Engineer: The target is the histidine-containing phosphotransfer protein from Saponaria officinalis.

Target sequence: MAAGSKESLLRTMDAIITELEQEGLINKYFRLSSQLKEVNGPYFFANLLLTFISDTHNALMEIAKLLDEEFVNFDALDQIAIKLKGSASCIGLVCISRACANLRCGIDVKSHIGCIQAKNEIQHEFGRIHARLDAITQLEQQLILN

Starting minibinder: MPDFVKRAIEIIKEKGEDPELISLVLSYAALLDEEFEEDPDVSEDEAIELLDDAYDFFQDLLNR

In silico complex, binder last:
Amino acid sequence: MAAGSKESLLRTMDAIITELEQEGLINKYFRLSSQLKEVNGPYFFANLLLTFISDTHNALMEIAKLLDEEFVNFDALDQIAIKLKGSASCIGLVCISRACANLRCGIDVKSHIGCIQAKNEIQHEFGRIHARLDAITQLEQQLILN
Amino acid sequence: MPDFVKRAIEIIKEKGEDPELISLVLSYAALLDEEFEEDPDVSEDEAIELLDDAYDFFQDLLNR
Repeated sequence: MAAGSKESLLRTMDAIITELEQEGLINKYFRLSSQLKEVNGPYFFANLLLTFISDTHNALMEIAKLLDEEFVNFDALDQIAIKLKGSASCIGLVCISRACANLRCGIDVKSHIGCIQAKNEIQHEFGRIHARLDAITQLEQQLILN
Repeated sequence: MPDFVKRAIEIIKEKGEDPELISLVLSYAALLDEEFEEDPDVSEDEAIELLDDAYDFFQDLLNR
């Protein structure tokens, strides 16, 4: 039963990833980054996704805090945007990466409204994928136990 | 046609000293080379940017 259970977990995870691809939410870098567990150990991809989820949550909180200040520190805001955009691009979260690029555009012209709109876009795009990233993470962890 | 491993080595020469990070970045670059062997629709500038981003993200990941 362990082999059948492992096969079922793999099929479930592939179905989730395929759905994300068909919706255009991820590109080929998602599956490529998942293959690094073959080199860097079985926990690698789960840890990668958990790190990204935590980083995105923290980034959104700090972006909101910076945009609430009377005088916006655009340099600090841009450092957050650069880092989040890079992480999203690396693992193929294309819609989040684009939303981060839009935030950088708002920063470049120092548009407070543009930055607020981009922050809301990042939050929206993260909300579209968060539960499925959690599901993939849990399936990865279950594959290790089986 | 981008050569992700060659570009990763250049980034590592400029930034990298951590053997675990170097290994991870080179492995990612090798996977990218395999993927784009038949479909080279990634520009040189895009490849460099992606590998810079991967280096920074993996460094952050490994430092947790």

Analyst: All structures and binding changes here come from a model's predictions, not from measurements.

Engineer: What does D41E/A54G do to the binder?

Analyst: It gives a poorer predicted binder. Loop position 41 has no stable target contact either way. In helix 3, A54 grazes target C90, and glycine only brushes G86 and C90. Glycine may loosen the helix, though its effect isn't isolated.

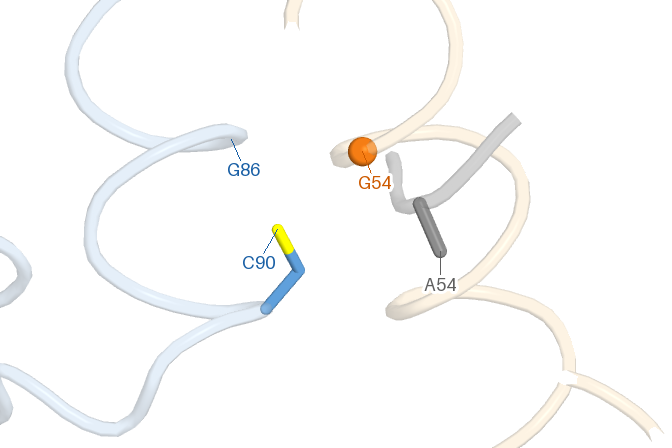
A54G beside target G86 and C90, with the old side chain gray, the new one orange and target residues blue. Dashes in these pictures mark polar contacts in a single prediction; the description keeps to bonds found in a majority of the models.

Engineer: And V42K/L50W/D53Y?

Analyst: Predicted binding is much weaker. In helix 3, W50 keeps leucine's contact with target Y29 and adds S89 and C90, while Y53 adds target I82 to G86. Loop residue 42 loses a faint touch on target Y29. Helix 2 also gives up contacts with target K28 and Q35, so the bulky rings may disturb the overall fit.

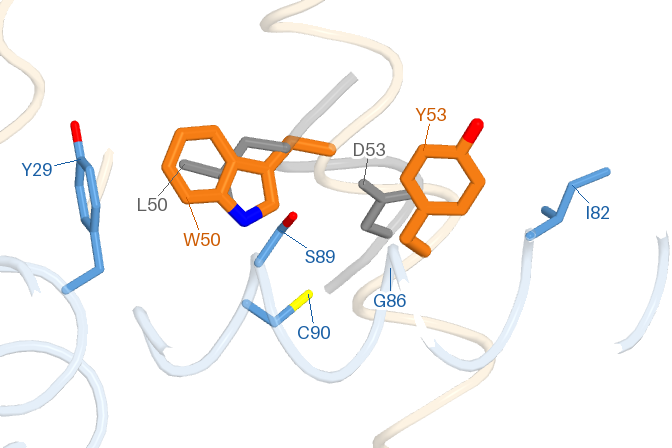
L50W and D53Y with target Y29, I82, G86, S89 and C90.

Engineer: How does L24F/F57V fare?

Analyst: It is expected to hurt. In helix 2, F24 keeps target N40 and F44 but loses L36. In helix 3, valine still meets target S87 and C90 but falls short of L48, which binder L61 also loses. Thinner hydrophobic packing is a plausible cause.

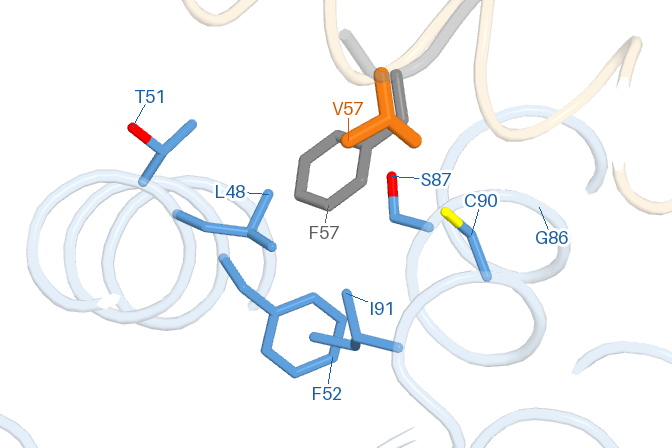
F57V with target L48, S87, C90 and their neighbors.

Engineer: What about Y28P/F36R/L50Y?

Analyst: The modelled interaction gets far weaker, and the binder has no reliable placement. In the parent sequence, Y28 lies against target S33, L36 and C90 and hydrogen-bonds to the C90 backbone; F36 and L50 both meet target Y29. Proline cannot make that bond and probably disrupts helix 2, but the other changes may contribute.

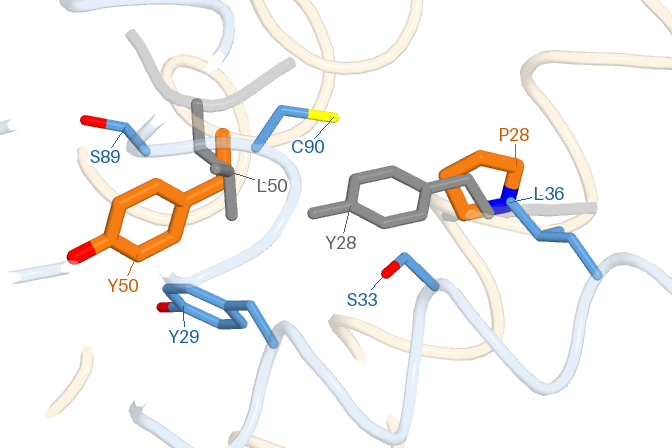
L50Y and Y28P laid onto the earlier design's pose, near target Y29, S33, L36, S89 and C90.

Engineer: Where does E20K/D39M/F57Y land?

Analyst: Predicted binding is weaker. Y57 keeps phenylalanine's contacts with target L48, S87 and C90 and adds a hydrogen bond to the L48 backbone. Position 20 loses a glancing contact with target N40, and loop position 39 stays unengaged. The contacts don't clearly explain the drop.

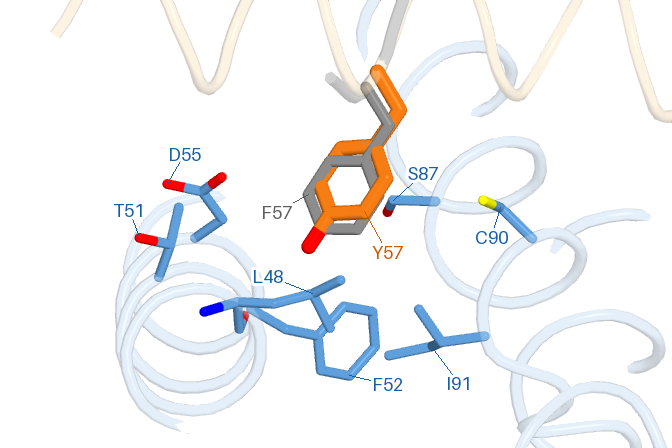
F57Y among target L48, T51, S87 and C90.

Engineer: What comes of I22A/E34K/E35L, all in helix 2?

Analyst: This is a better predicted binder and becomes the parent sequence. Positions 22 and 34 make no lasting target contact. L35 gives up glutamate's salt bridge to target K28 but lies against K28, Y29 and L32. Binder Y28, L31 and L32 also gain contact with target L32. A tighter hydrophobic cluster may help, though no single change can take the credit.

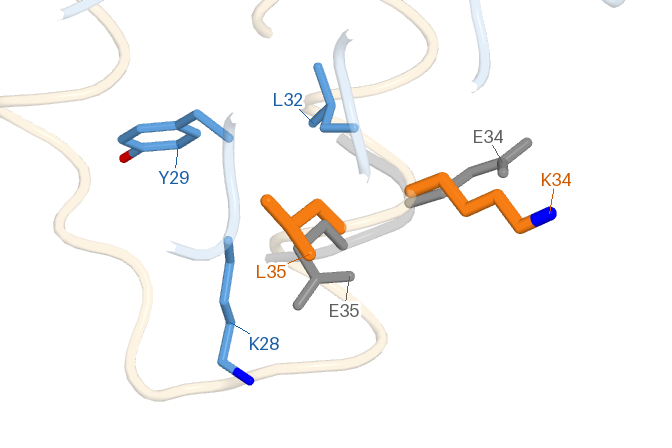
E35L and E34K near target K28, Y29 and L32.

Engineer: From that parent sequence, what does L50A/D53E do?

Analyst: It is computed to be unfavorable. Alanine still touches target Y29 but loses leucine's reach to S89, while E53 rests on target G86 as aspartate does. The smaller side chain at 50 may leave a gap.

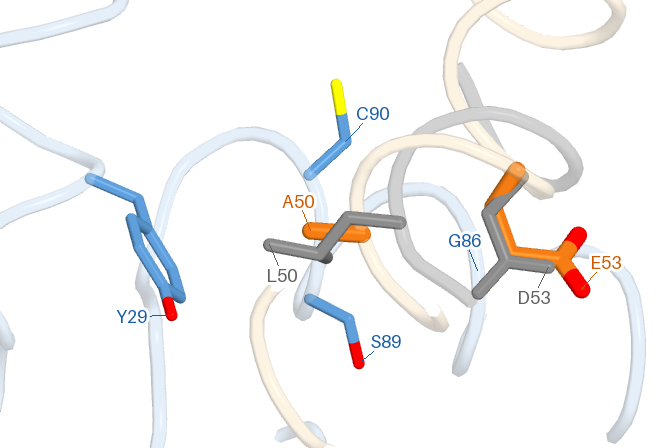
L50A and D53E with target Y29, G86, S89 and C90.

Engineer: And L35V/E46K?

Analyst: The modelled interaction gets weaker. V35 keeps target K28 and L32, but both changed positions lose contact with target Y29. Uncovering that ring could matter, as could valine's poorer fit in a helix.

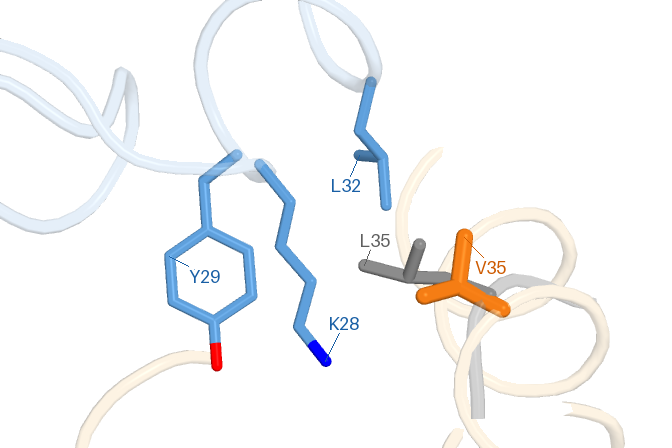
L35V beside target K28, Y29 and L32.

Engineer: How about V25I/R64Q?

Analyst: Predicted binding is about the same, and the parent sequence stays. Position 25 remains out of steady contact. At the binder's end, glutamine rests on target T51, giving up both arginine's salt bridge to D55 and its proximity to the like-charged K83. Those effects may cancel.

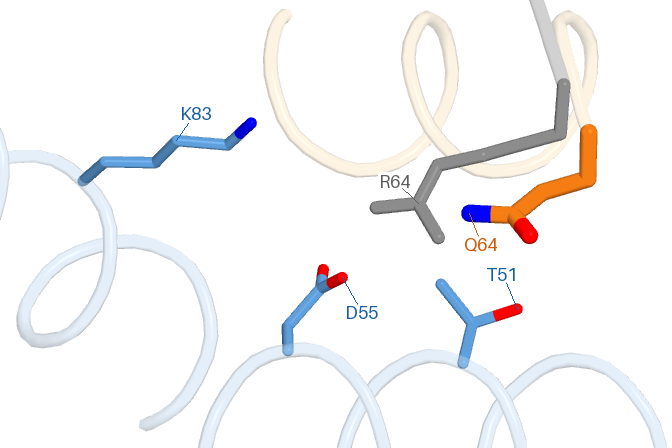
R64Q with target T51, D55 and K83.

Engineer: What happens with L31V/E46A/A54G?

Analyst: The variant is a much poorer predicted binder. L31 spans target L32, Q35 and L36, whereas valine reaches only L32. A46 loses target Y29, and G54 skims target C90 as alanine does. Reduced packing and less stable helices may add up.

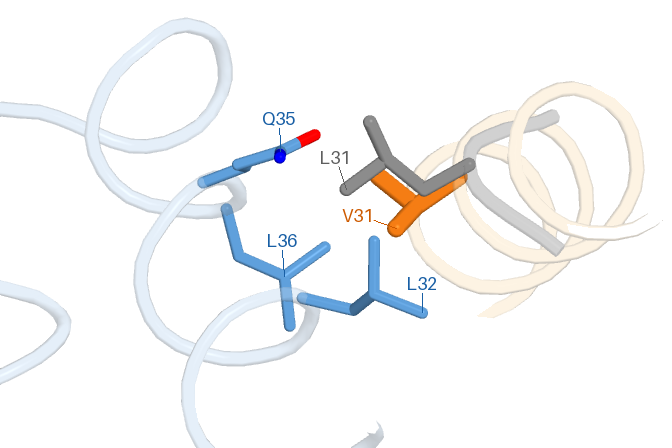
L31V with target L32, Q35 and L36.

Engineer: And L32R/L35Y/D39E?

Analyst: These changes are expected to hurt badly. Binder R32 keeps target Y29 but loses target L32. Y35 gains a backbone hydrogen bond with target K28 but leaves Y29, and E39 loses aspartate's salt bridge to K28. Putting a charge into the hydrophobic cluster is one likely cost.

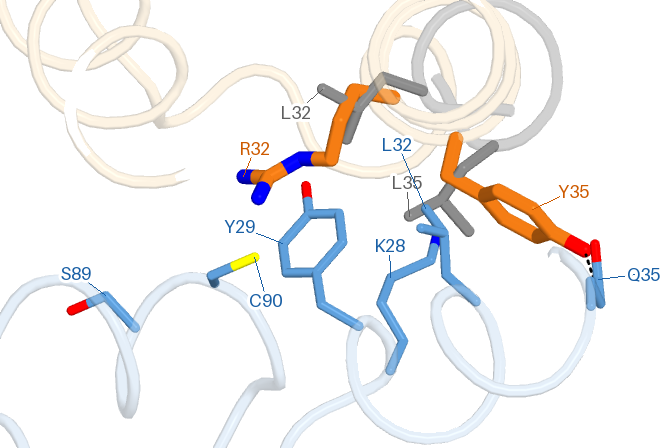
L35Y and L32R near target K28, Y29, L32 and Q35.

Engineer: What does L35E/S43D do?

Analyst: Predicted binding is essentially unchanged, so the parent sequence stands. Loop position 43 has no steady contact. E35 keeps target K28 and L32 and loses Y29, but binder F36 regains K28 and Y29, perhaps compensating. This cautions against crediting the earlier gain to L35 alone.

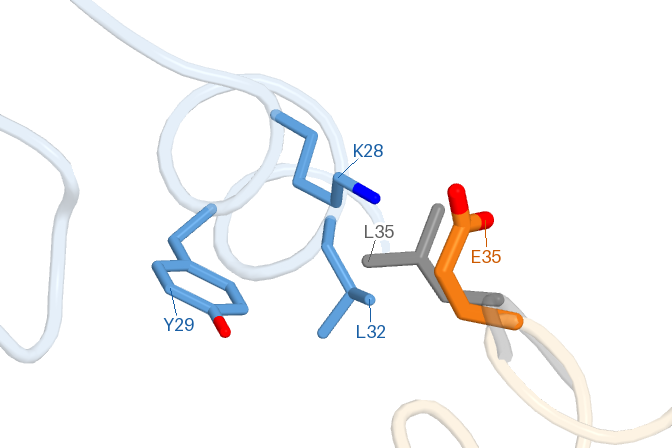
L35E beside target K28, Y29 and L32.

Engineer: How does L31I/L35D/F57H compare?

Analyst: It is computed to be strongly unfavorable. I31 keeps leucine's partners. D35 forms a salt bridge with target K28 but loses Y29, and binder D39 loses its own bridge to K28. H57 retains target L48, S87 and C90 and hydrogen-bonds to S87. Partly burying a polar ring may cost more than that bond returns.

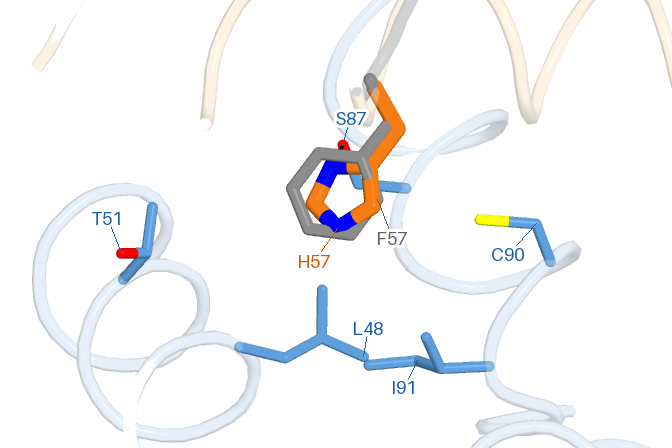
F57H with target L48, T51, S87, C90 and I91.

Engineer: What about L24I/Y28T/L31Q?

Analyst: Predicted binding is far weaker, with no trustworthy binding position. In the parent sequence, these helix 2 residues cover target L32, Q35, L36, N40, F44 and C90. Threonine is probably too short to replace Y28's packing and its hydrogen bond to the C90 backbone. Both variants that replace Y28 lose a clear placement, though each carries other changes.

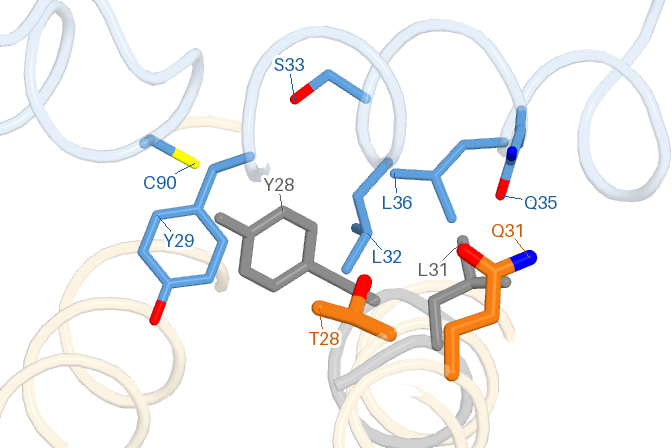
Y28T and L31Q near target L32, Q35, L36 and C90.

Engineer: And F57Y/F58V?

Analyst: The modelled interaction gets much weaker. Y57 keeps target L48 and S87 but trades C90 for I91. F58 contacts target L36 and C90, while valine holds neither, and binder Y28 loses its packing against C90 too. The pair seems to hollow out the center of the interface.

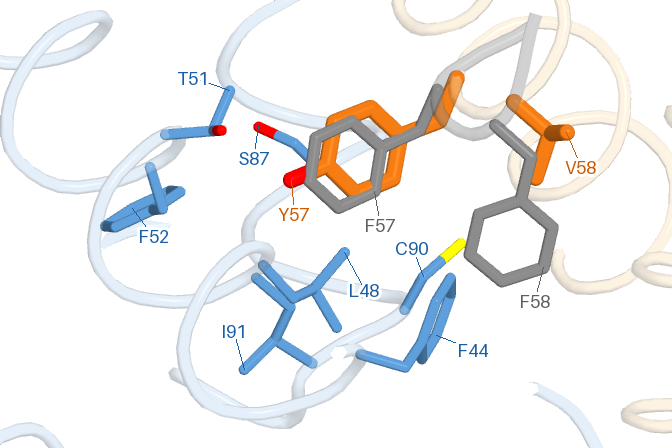
F57Y and F58V with target F44, L48, S87, C90 and I91.

Engineer: What does L31K/D60N do?

Analyst: Predicted binding is stronger, and both changes carry forward. K31 loses target L36, but its long chain still lies along L32 and Q35, and its charged tip forms a salt bridge with E38. In helix 3, N60 trades aspartate's salt bridge with target K83 for simple contact and hydrogen-bonds to target D55. Both changes plausibly suit these acidic neighbors, but their contributions aren't separated.

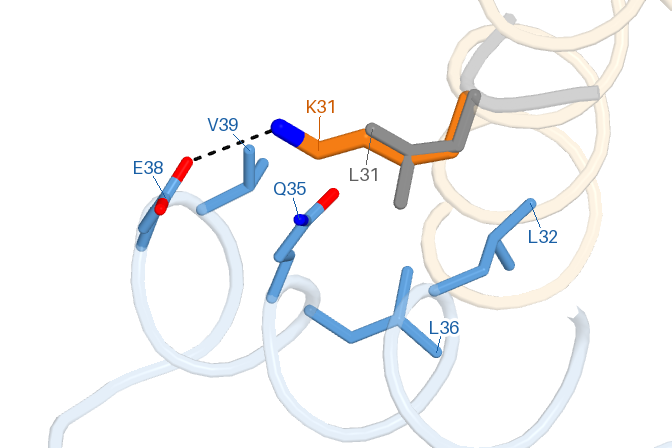
L31K with target L32, Q35, L36, E38 and V39.

Engineer: Which design is best overall?

Analyst: That last variant, carrying I22A/L31K/E34K/E35L/D60N. It is a better predicted binder than the start, with a confidently modelled interface.

Final sequence: MPDFVKRAIEIIKEKGEDPELASLVLSYAAKLDKLFEEDPDVSEDEAIELLDDAYDFFQNLLNR

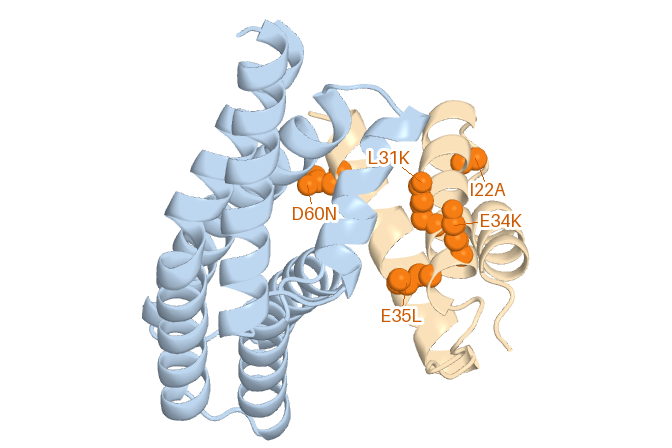
The final complex, with the target pale blue, the binder pale orange and side chains that differ from the start as orange spheres.

Engineer: So what does this target want from a binder?

Analyst: The predictions favor a hydrophobic center built from helices 2 and 3. Binder Y28 covers target L36 and bonds to the C90 backbone, F57 sits among target L48, S87 and C90, and L24, F58 and L61 gather around target F44. Leucines at binder 32 and 50 suit target Y29, while position 35 tolerates leucine or glutamate.

At the rim, they favor lysine at 31, reaching target E38, together with neutral asparagine at 60 beside target D55. Position 64 appears to accept arginine or glutamine.

They disfavor variants that replace Y28 or F57, shrink F58, charge position 32, put glycine at 54, or give position 50 an alanine or a bulky ring. These all come in combinations, so individual blame is uncertain. An extra hydrogen bond or contact does not by itself ensure stronger predicted binding.